The target was a DUF4188 domain-containing protein from the Terrabacteria group, possibly a single domain of the full protein. Its site was a largely hydrophobic helical surface, bordered by basic side chains and by loops carrying aromatic rings.

The target sequence was: MGNQKMKGRYTTPGDRDVTVFVIGMKINKWRAVHKGLPVLIAMPPMIKELSINKELGCMGIQSYIQFPTTMMIQYWNSKEQLLAYAKAPKHLKAWRTFNKRTKGNDAVGIYHETYIVPKGAYESIYVNMPSLGLGKALGTEPVTKATGTANERMGRTAGK

The starting design, a 64-residue minibinder, was: DEPPIGELSEEELEEFMEEVVESVKKYVKELLPDLDDEEKDKAIKATKRILEKYFAYELKKANQ

Predicted starting complex, target first:
């Protein structure tokens, strides 16, 4: 039931601000794979916690594993909720353990990006796709004559 | 400078994988102490599956 494709053209509502957090990890040296374990082990229970506890502010998560990398995109109600979660003790413990194990070497790399996106500054399109990413976070709606182009999908939230 | 994973014998690879799995168990206990035994076992198994796929990737790469 959960991942059934939506036949046709769909978009997301665009009538709210969204905070987007992208985080990834790459294993640069296979012998040092154990140095990435703190992040890898903490990731699934974090995803479950955020998925079950919507009041924490995470609207959706999309994860990708394409060896030697992992990547996760998180969609948040607000910057404040994202930052509050990032400071949670269990979350910080995994990151501190990772940082301790990787200090002074390049065996494992990480990166993250944070975007605060006002309403009207984003759009989406889904053609014969399951609901994923922003569509999973915000829900989806059929494309109409009023939302047929990218500019129209972004412009519909401006001033309204 | 790191030698390819394919230079390991099957025995050496098994030993390395056992070391990594022991590290997984250690970190699950350290980082996820509030999980019960069933949940810890699920976390260990999930991480092992990821690692097995990663090592398969490295072995395939080493054979190219």
């Amino acid at each position: 039931m959960g991942n059934q494709k939506m036949k046709g053209r769909y978009t997301t509502p665009g009538d709210r601000d969204v905070t987007v957090f992208v985080i990834g990890m790459k294993i640069n040296k296979w012998r040092a794979v154990h140095k990435g374990l703190p992040v890898l082990i903490a990731m699934p229970p974090m995803i479950k916690e955020l998925s079950i506890n919507k009041e924490l502010g995470c609207m959706g998560i999309q994860s990708y594993i394409q060896f030697p990398t992992t990547m996760m995109i998180q969609y948040w109600n607000s910057k404040e909720q994202l930052l509050a979660y990032a400071k949670a003790p269990k979350h910080l413990k995994a990151w501190r353990t990772f940082n301790k194990r990787t200090k002074g070497n390049d065996a494992v790399g990480i990166y993250h990006e944070t975007y605060i996106v006002p309403k009207g500054a984003y759009e989406s399109i889904y053609v014969n796709m399951p609901s994923l990413g922003l569509g999973k976070a915000l829900g989806t709606e059929p494309v109409t004559k009023a939302t047929g182009t990218a500019n129209e999908r972004m412009g519909r939230t401006a001033g309204k | 400078d790191e030698p390819p994973i394919g230079e390991l014998s099957e025995e050496e690879l098994e030993e390395f994988m056992e070391e990594v799995v022991e590290s997984v168990k250690k970190y699950v206990k350290e980082l996820l102490p509030d999980l019960d035994d069933e949940e810890k076992d699920k976390a260990i198994k999930a991480t092992k599956r990821i690692l097995e796929k990663y090592f398969a990737y490295e072995l395939k790469k080493a054979n190219q």

The binder's opening loop lay against target Trp30, its first helix ran along target Val33, Leu37, Pro38 and Ile41, and its second helix reached target Phe67 and Pro68. A script made replacements in the binder, and each step was compared with the parent sequence, meaning the best design up to that point. All structures and binding effects described here were computed, and none was measured.

The first step put glutamate in place of Leu31, which rested against target Pro38 and Lys93. This was expected to hurt badly, and no reliable bound arrangement emerged. The leucine probably supplied nonpolar packing that a carboxylate could not, even with a lysine nearby.

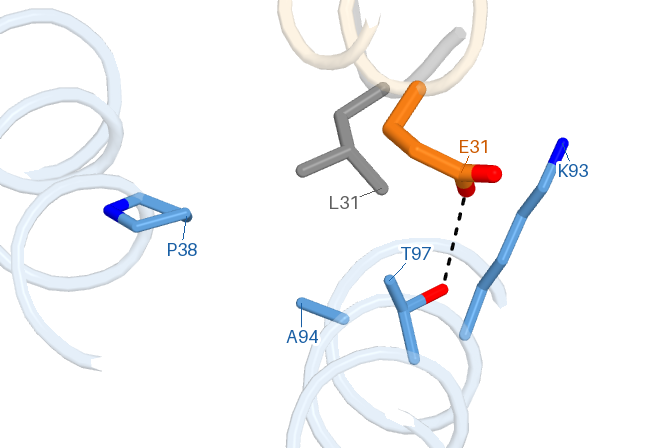
Glutamate in place of binder Leu31 near target Pro38 and Lys93, with the old side chain gray, the new one orange and target residues blue. These views use one predicted model apiece and draw its polar contacts as dashes; only those that persist from model to model count as bonds in the text.

Next came phenylalanine in place of Tyr27 and glutamate in place of Tyr57. Tyr27 touched target Leu37, Pro38, Ile41 and Thr97 and hydrogen-bonded to Arg101, while Tyr57 covered target Phe67 and Pro68. The pair was expected to hurt. Phenylalanine kept much of the packing but lacked the hydroxyl for that bond, and glutamate made no lasting contact. Either loss could have been responsible.

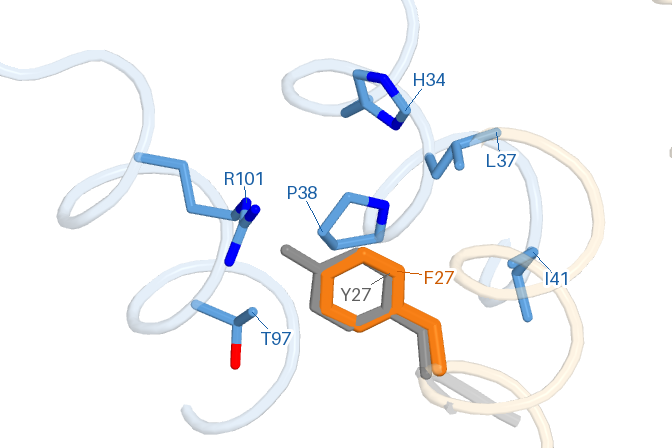
Phenylalanine in place of binder Tyr27, beside target Leu37, Pro38, Thr97 and Arg101.

Glycine then went in place of Leu32, a loop residue leaning on target Ile41 and Pro45. It was expected to hurt severely, leaving the binder without a dependable placement. Glycine removes a hydrophobic side chain and loosens the backbone, and both effects may have mattered.

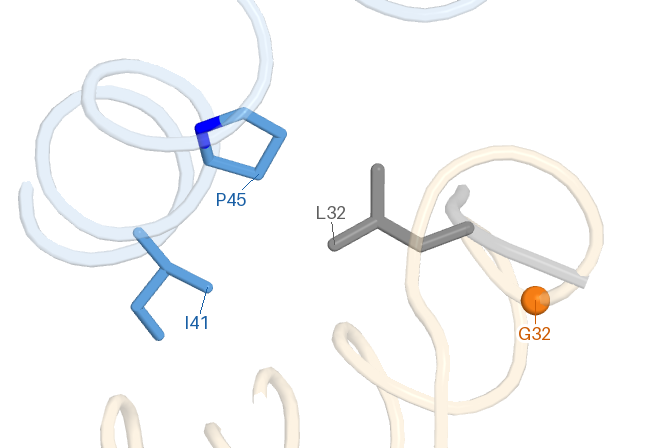
Glycine in place of binder Leu32, with target Ile41 and Pro45.

Further along that loop, glutamate went in place of Leu35, which had no consistent contact with the target. This replacement was expected to help, and it entered the parent sequence. The glutamate found no steady partner either, so contacts did not explain the gain, although extra negative charge may have suited the site's basic rim.

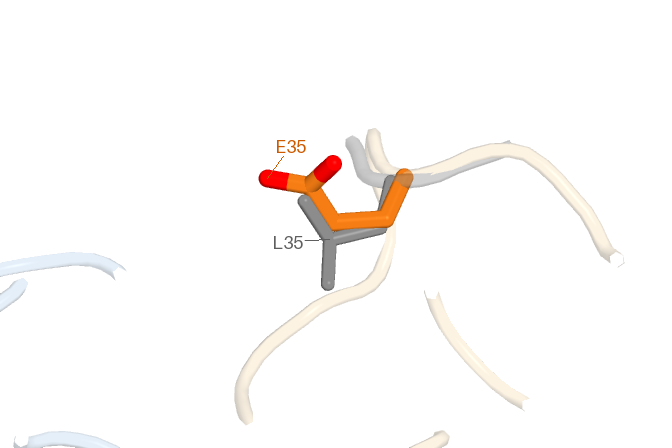
Glutamate in place of binder Leu35, with no target residue close enough to be drawn.

The following step combined leucine in place of Ile5, leucine in place of Phe16 and methionine in place of Glu58. All three original residues touched target Trp30, and Phe16 also met target Arg31 and Val33. Together they were expected to hurt greatly, and no convincing complex formed in the prediction. The fit around the tryptophan may have depended on shape as well as hydrophobicity.

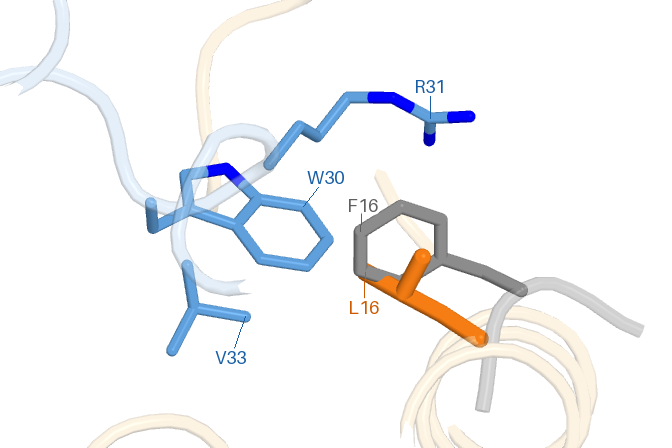
Leucine in place of binder Phe16, near target Trp30, Arg31 and Val33.

On the second helix, isoleucine in place of Lys53 came with phenylalanine in place of Glu58. The old side chains lay against target Phe67 and Trp30, respectively. This was expected to hurt a great deal, and the binder's position became uncertain. Long charged side chains can pack with their carbon stems while their tips stay in water, an arrangement the replacements perhaps could not imitate.

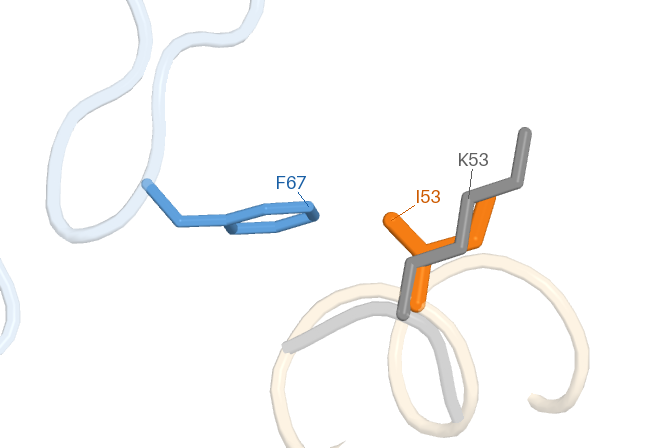
Isoleucine in place of binder Lys53 near target Phe67, with the variant laid onto the earlier design's pose.

Alanine in place of Glu2 was then paired with leucine in place of Phe16. Glu2 touched target Trp30 and held target Arg31 through a salt bridge and a backbone hydrogen bond, while Phe16 met both of those residues and target Val33. The combination was expected to hurt sharply, with no trustworthy bound structure. Lost polar bonds, the missing ring or both could have been the cause.

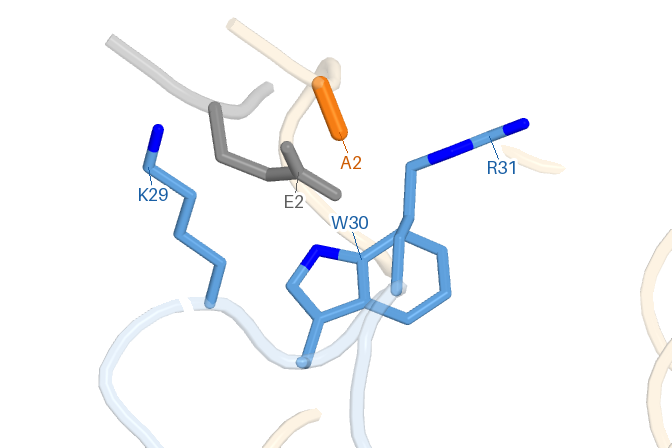
Alanine in place of binder Glu2, beside target Lys29, Trp30 and Arg31.

Another step brought leucine in place of Val20, leucine in place of Ser23 and valine in place of Ala43. Val20 touched target Val33, Ser23 only grazed target His34 and Leu37, and Ala43 had no regular partner. The trio was expected to help and was carried forward. On the target, Val33 and His34 now met binder Leu20, His34 and Leu37 met binder Leu23, and Ile41 and Pro45 met binder Val43. Larger nonpolar side chains plausibly filled spare room, though none could be credited alone.

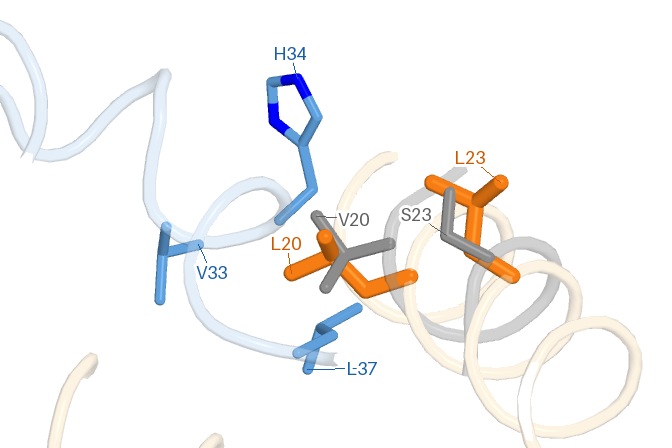
Leucines in place of binder Val20 and Ser23, with target Val33, His34 and Leu37.

Leucine next went in place of Val28, which sat against target Ile41. This modest enlargement was expected to hurt badly. The leucine still reached Ile41, but binder Leu32 no longer did, suggesting that the longer side chain crowded out its neighbour.

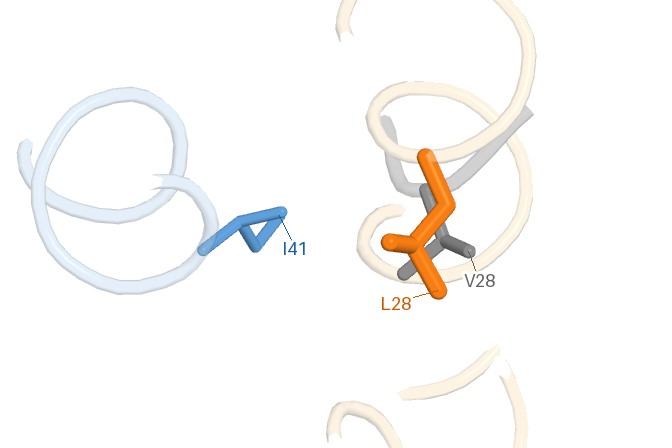
Leucine in place of binder Val28, next to target Ile41.

Serine was tried in place of Glu2, which touched target Trp30 and bonded to target Arg31. It was expected to make little difference, and the parent sequence stayed. Serine touched Arg31 without the salt bridge or hydrogen bond, so those bonds appeared dispensable here, perhaps because they were exposed to water.

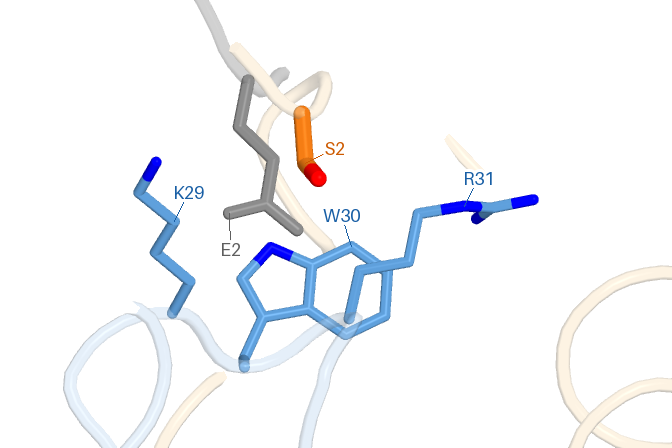
Serine in place of binder Glu2, near target Lys29, Trp30 and Arg31.

Then came leucine in place of Glu39, a second-helix residue that formed a salt bridge with target Lys48. The replacement was expected to hurt. Leucine reached target Pro45, and binder Glu35 paired with target Lys90, but these gains apparently did not make up for the original charge pair.

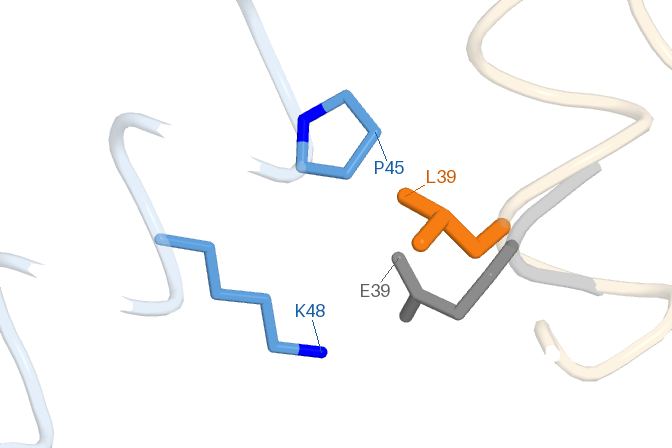
Leucine in place of binder Glu39, with target Pro45 and Lys48.

One step joined histidine in place of Tyr27, glycine in place of Leu32 and histidine in place of Tyr54. Tyr27 bridged the target's Leu37 and Arg101 helices, Leu32 met target Ile41 and Pro45, and Tyr54 nestled among target Ile27, Trp30, Val33, Phe67 and Pro68. The set was expected to hurt heavily, and the binder could not be placed reliably. Glycine alone had done as much earlier, so this revealed little about the histidines.

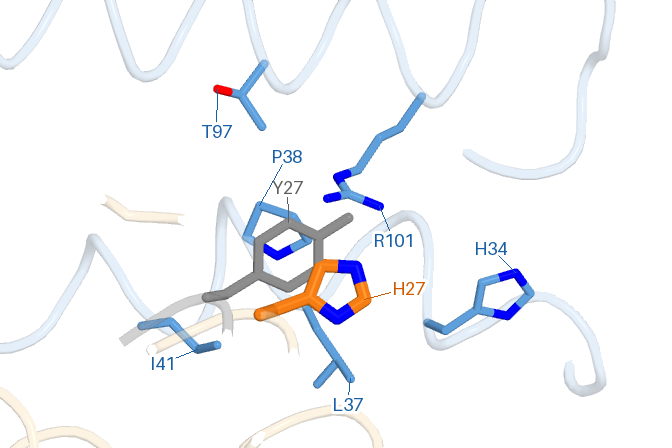
Histidine in place of binder Tyr27, near target Leu37, Pro38, Ile41 and Arg101.

Leucine in place of Phe16 then accompanied glutamate in place of Tyr54. Phe16 touched target Trp30 and Arg31, and Tyr54 occupied the hydrophobic patch between target Trp30 and Phe67. These replacements were expected to hurt severely, and no credible complex was found. Burying a charge in that patch was probably costly, though the Phe16 replacement may have contributed.

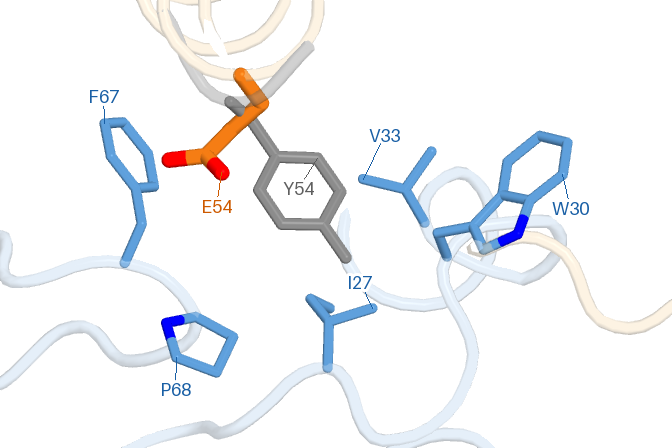
Glutamate in place of binder Tyr54 among target Ile27, Trp30, Val33, Phe67 and Pro68, with the variant laid onto the earlier design's pose.

Isoleucine went in place of Val24, which lay on target Leu37 and Ile41. Adding this single carbon was expected to hurt. The isoleucine kept the same partners, so the contacts offered no clear explanation, though the space may already have been full.

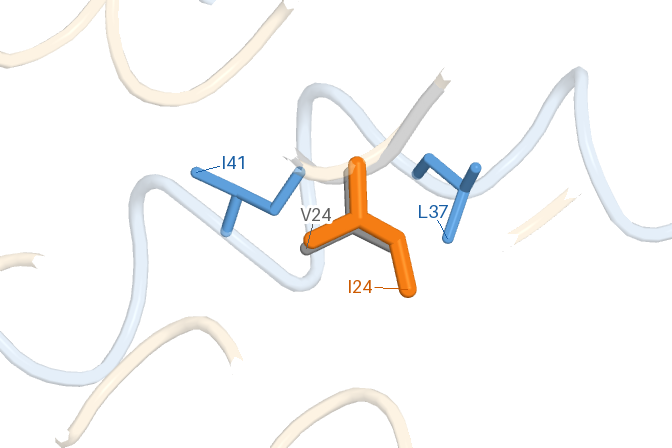
Isoleucine in place of binder Val24, beside target Leu37 and Ile41.

In the opening loop, asparagine in place of Gly6 came with serine in place of Glu7. Neither original residue touched the target consistently. The pair was expected to help, and both joined the parent sequence. Serine only brushed target Arg31 and asparagine had no steady partner, leaving the gain unexplained by contacts. A shift in the loop's preferred shape was one possibility.

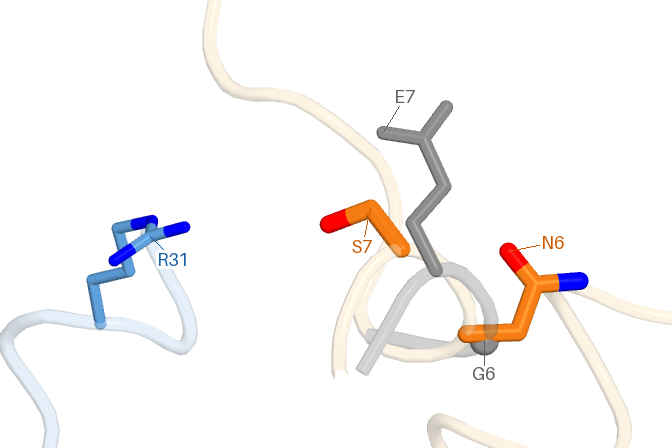
Asparagine in place of binder Gly6 and serine in place of Glu7, with target Arg31.

Tyrosine in place of Leu23 was combined with glutamate in place of Tyr57. Leu23 touched target His34, and Tyr57 covered target Phe67 and Pro68. This step was expected to hurt greatly. The new tyrosine still met His34, but the glutamate had no stable contact, and binder Lys53 and Tyr54 lost target Phe67 and Ile27, respectively. The same losses had accompanied Glu57 before, which cast suspicion on it without isolating it.

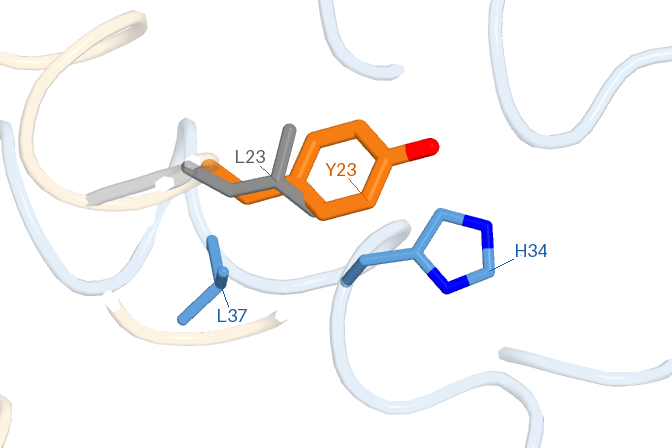
Tyrosine in place of binder Leu23, near target His34 and Leu37.

Next were proline in place of Leu23 and lysine in place of Tyr27, altering the partner of target His34 and the ring that hydrogen-bonded to target Arg101. They were expected to hurt by a wide margin. Proline scarcely reached target Leu37, while lysine kept some packing but brought positive charge near Arg101. Helix distortion and charge repulsion were both plausible causes.

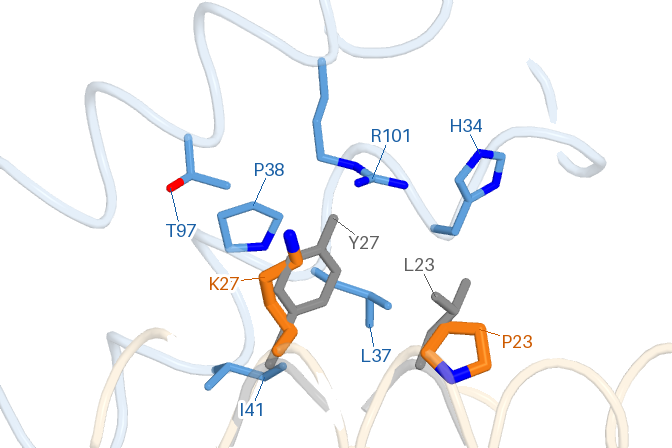
Proline in place of binder Leu23 and lysine in place of Tyr27, with target His34, Leu37, Ile41 and Arg101.

Aspartate was also tried in place of Tyr27, which touched target Leu37, Pro38, Ile41 and Thr97 and bonded to Arg101. It was expected neither to help nor to hurt appreciably, and the parent sequence was kept. Aspartate retained packing only with Ile41 but formed a salt bridge with Arg101, which may have compensated for the missing ring.

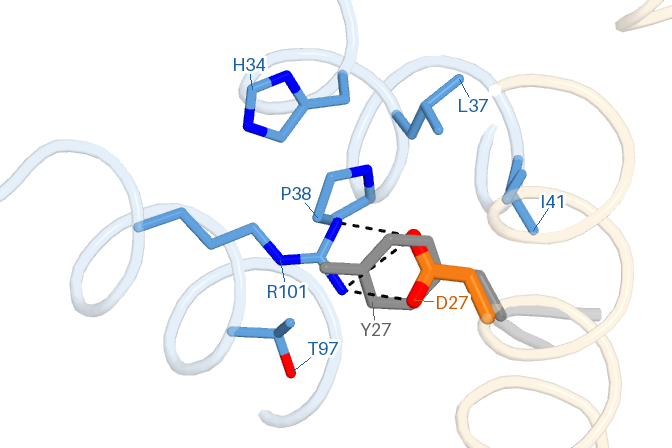
Aspartate in place of binder Tyr27, beside target Leu37, Pro38, Ile41, Thr97 and Arg101.

The best design overall carried Asn6, Ser7, Leu20, Leu23, Glu35 and Val43. Together these replacements were expected to help greatly relative to the start, and the interface was predicted with confidence.

Its sequence was: DEPPINSLSEEELEEFMEELVELVKKYVKELLPDEDDEEKDKVIKATKRILEKYFAYELKKANQ

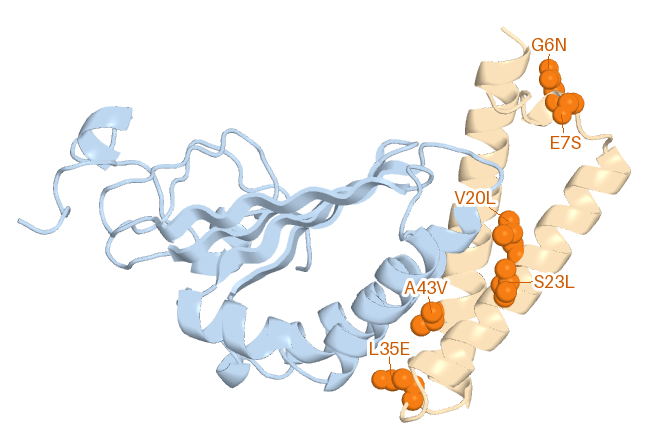
The whole final complex, with the target pale blue, the binder pale orange and side chains that differ from the start as orange spheres.

For this target, the predictions favored a closely fitted hydrophobic face along the helix running from target Val33 to Pro45. On the binder, that meant leucines at 31 and 32, valines at 24 and 28, and, as a group, Leu20, Leu23 and Val43. They also favored keeping binder Phe16, Tyr54 and Tyr57 against the target's Trp30 and Phe67 loops, although those rings were only ever replaced alongside other residues.

At the basic rim, the predictions preferred binder Glu39 opposite target Lys48 and glutamate at binder position 35. Binder position 27 accepted either tyrosine or aspartate, both able to bond with target Arg101, and position 2 tolerated serine. They argued against enlarging the binder's valines at 24 and 28, placing an acid at 31 or putting glycine at 32. Less directly, they also disfavored acids at 54 and 57, hydrophobic replacements at 53 and 58, proline within the first helix and positive charge facing target Arg101.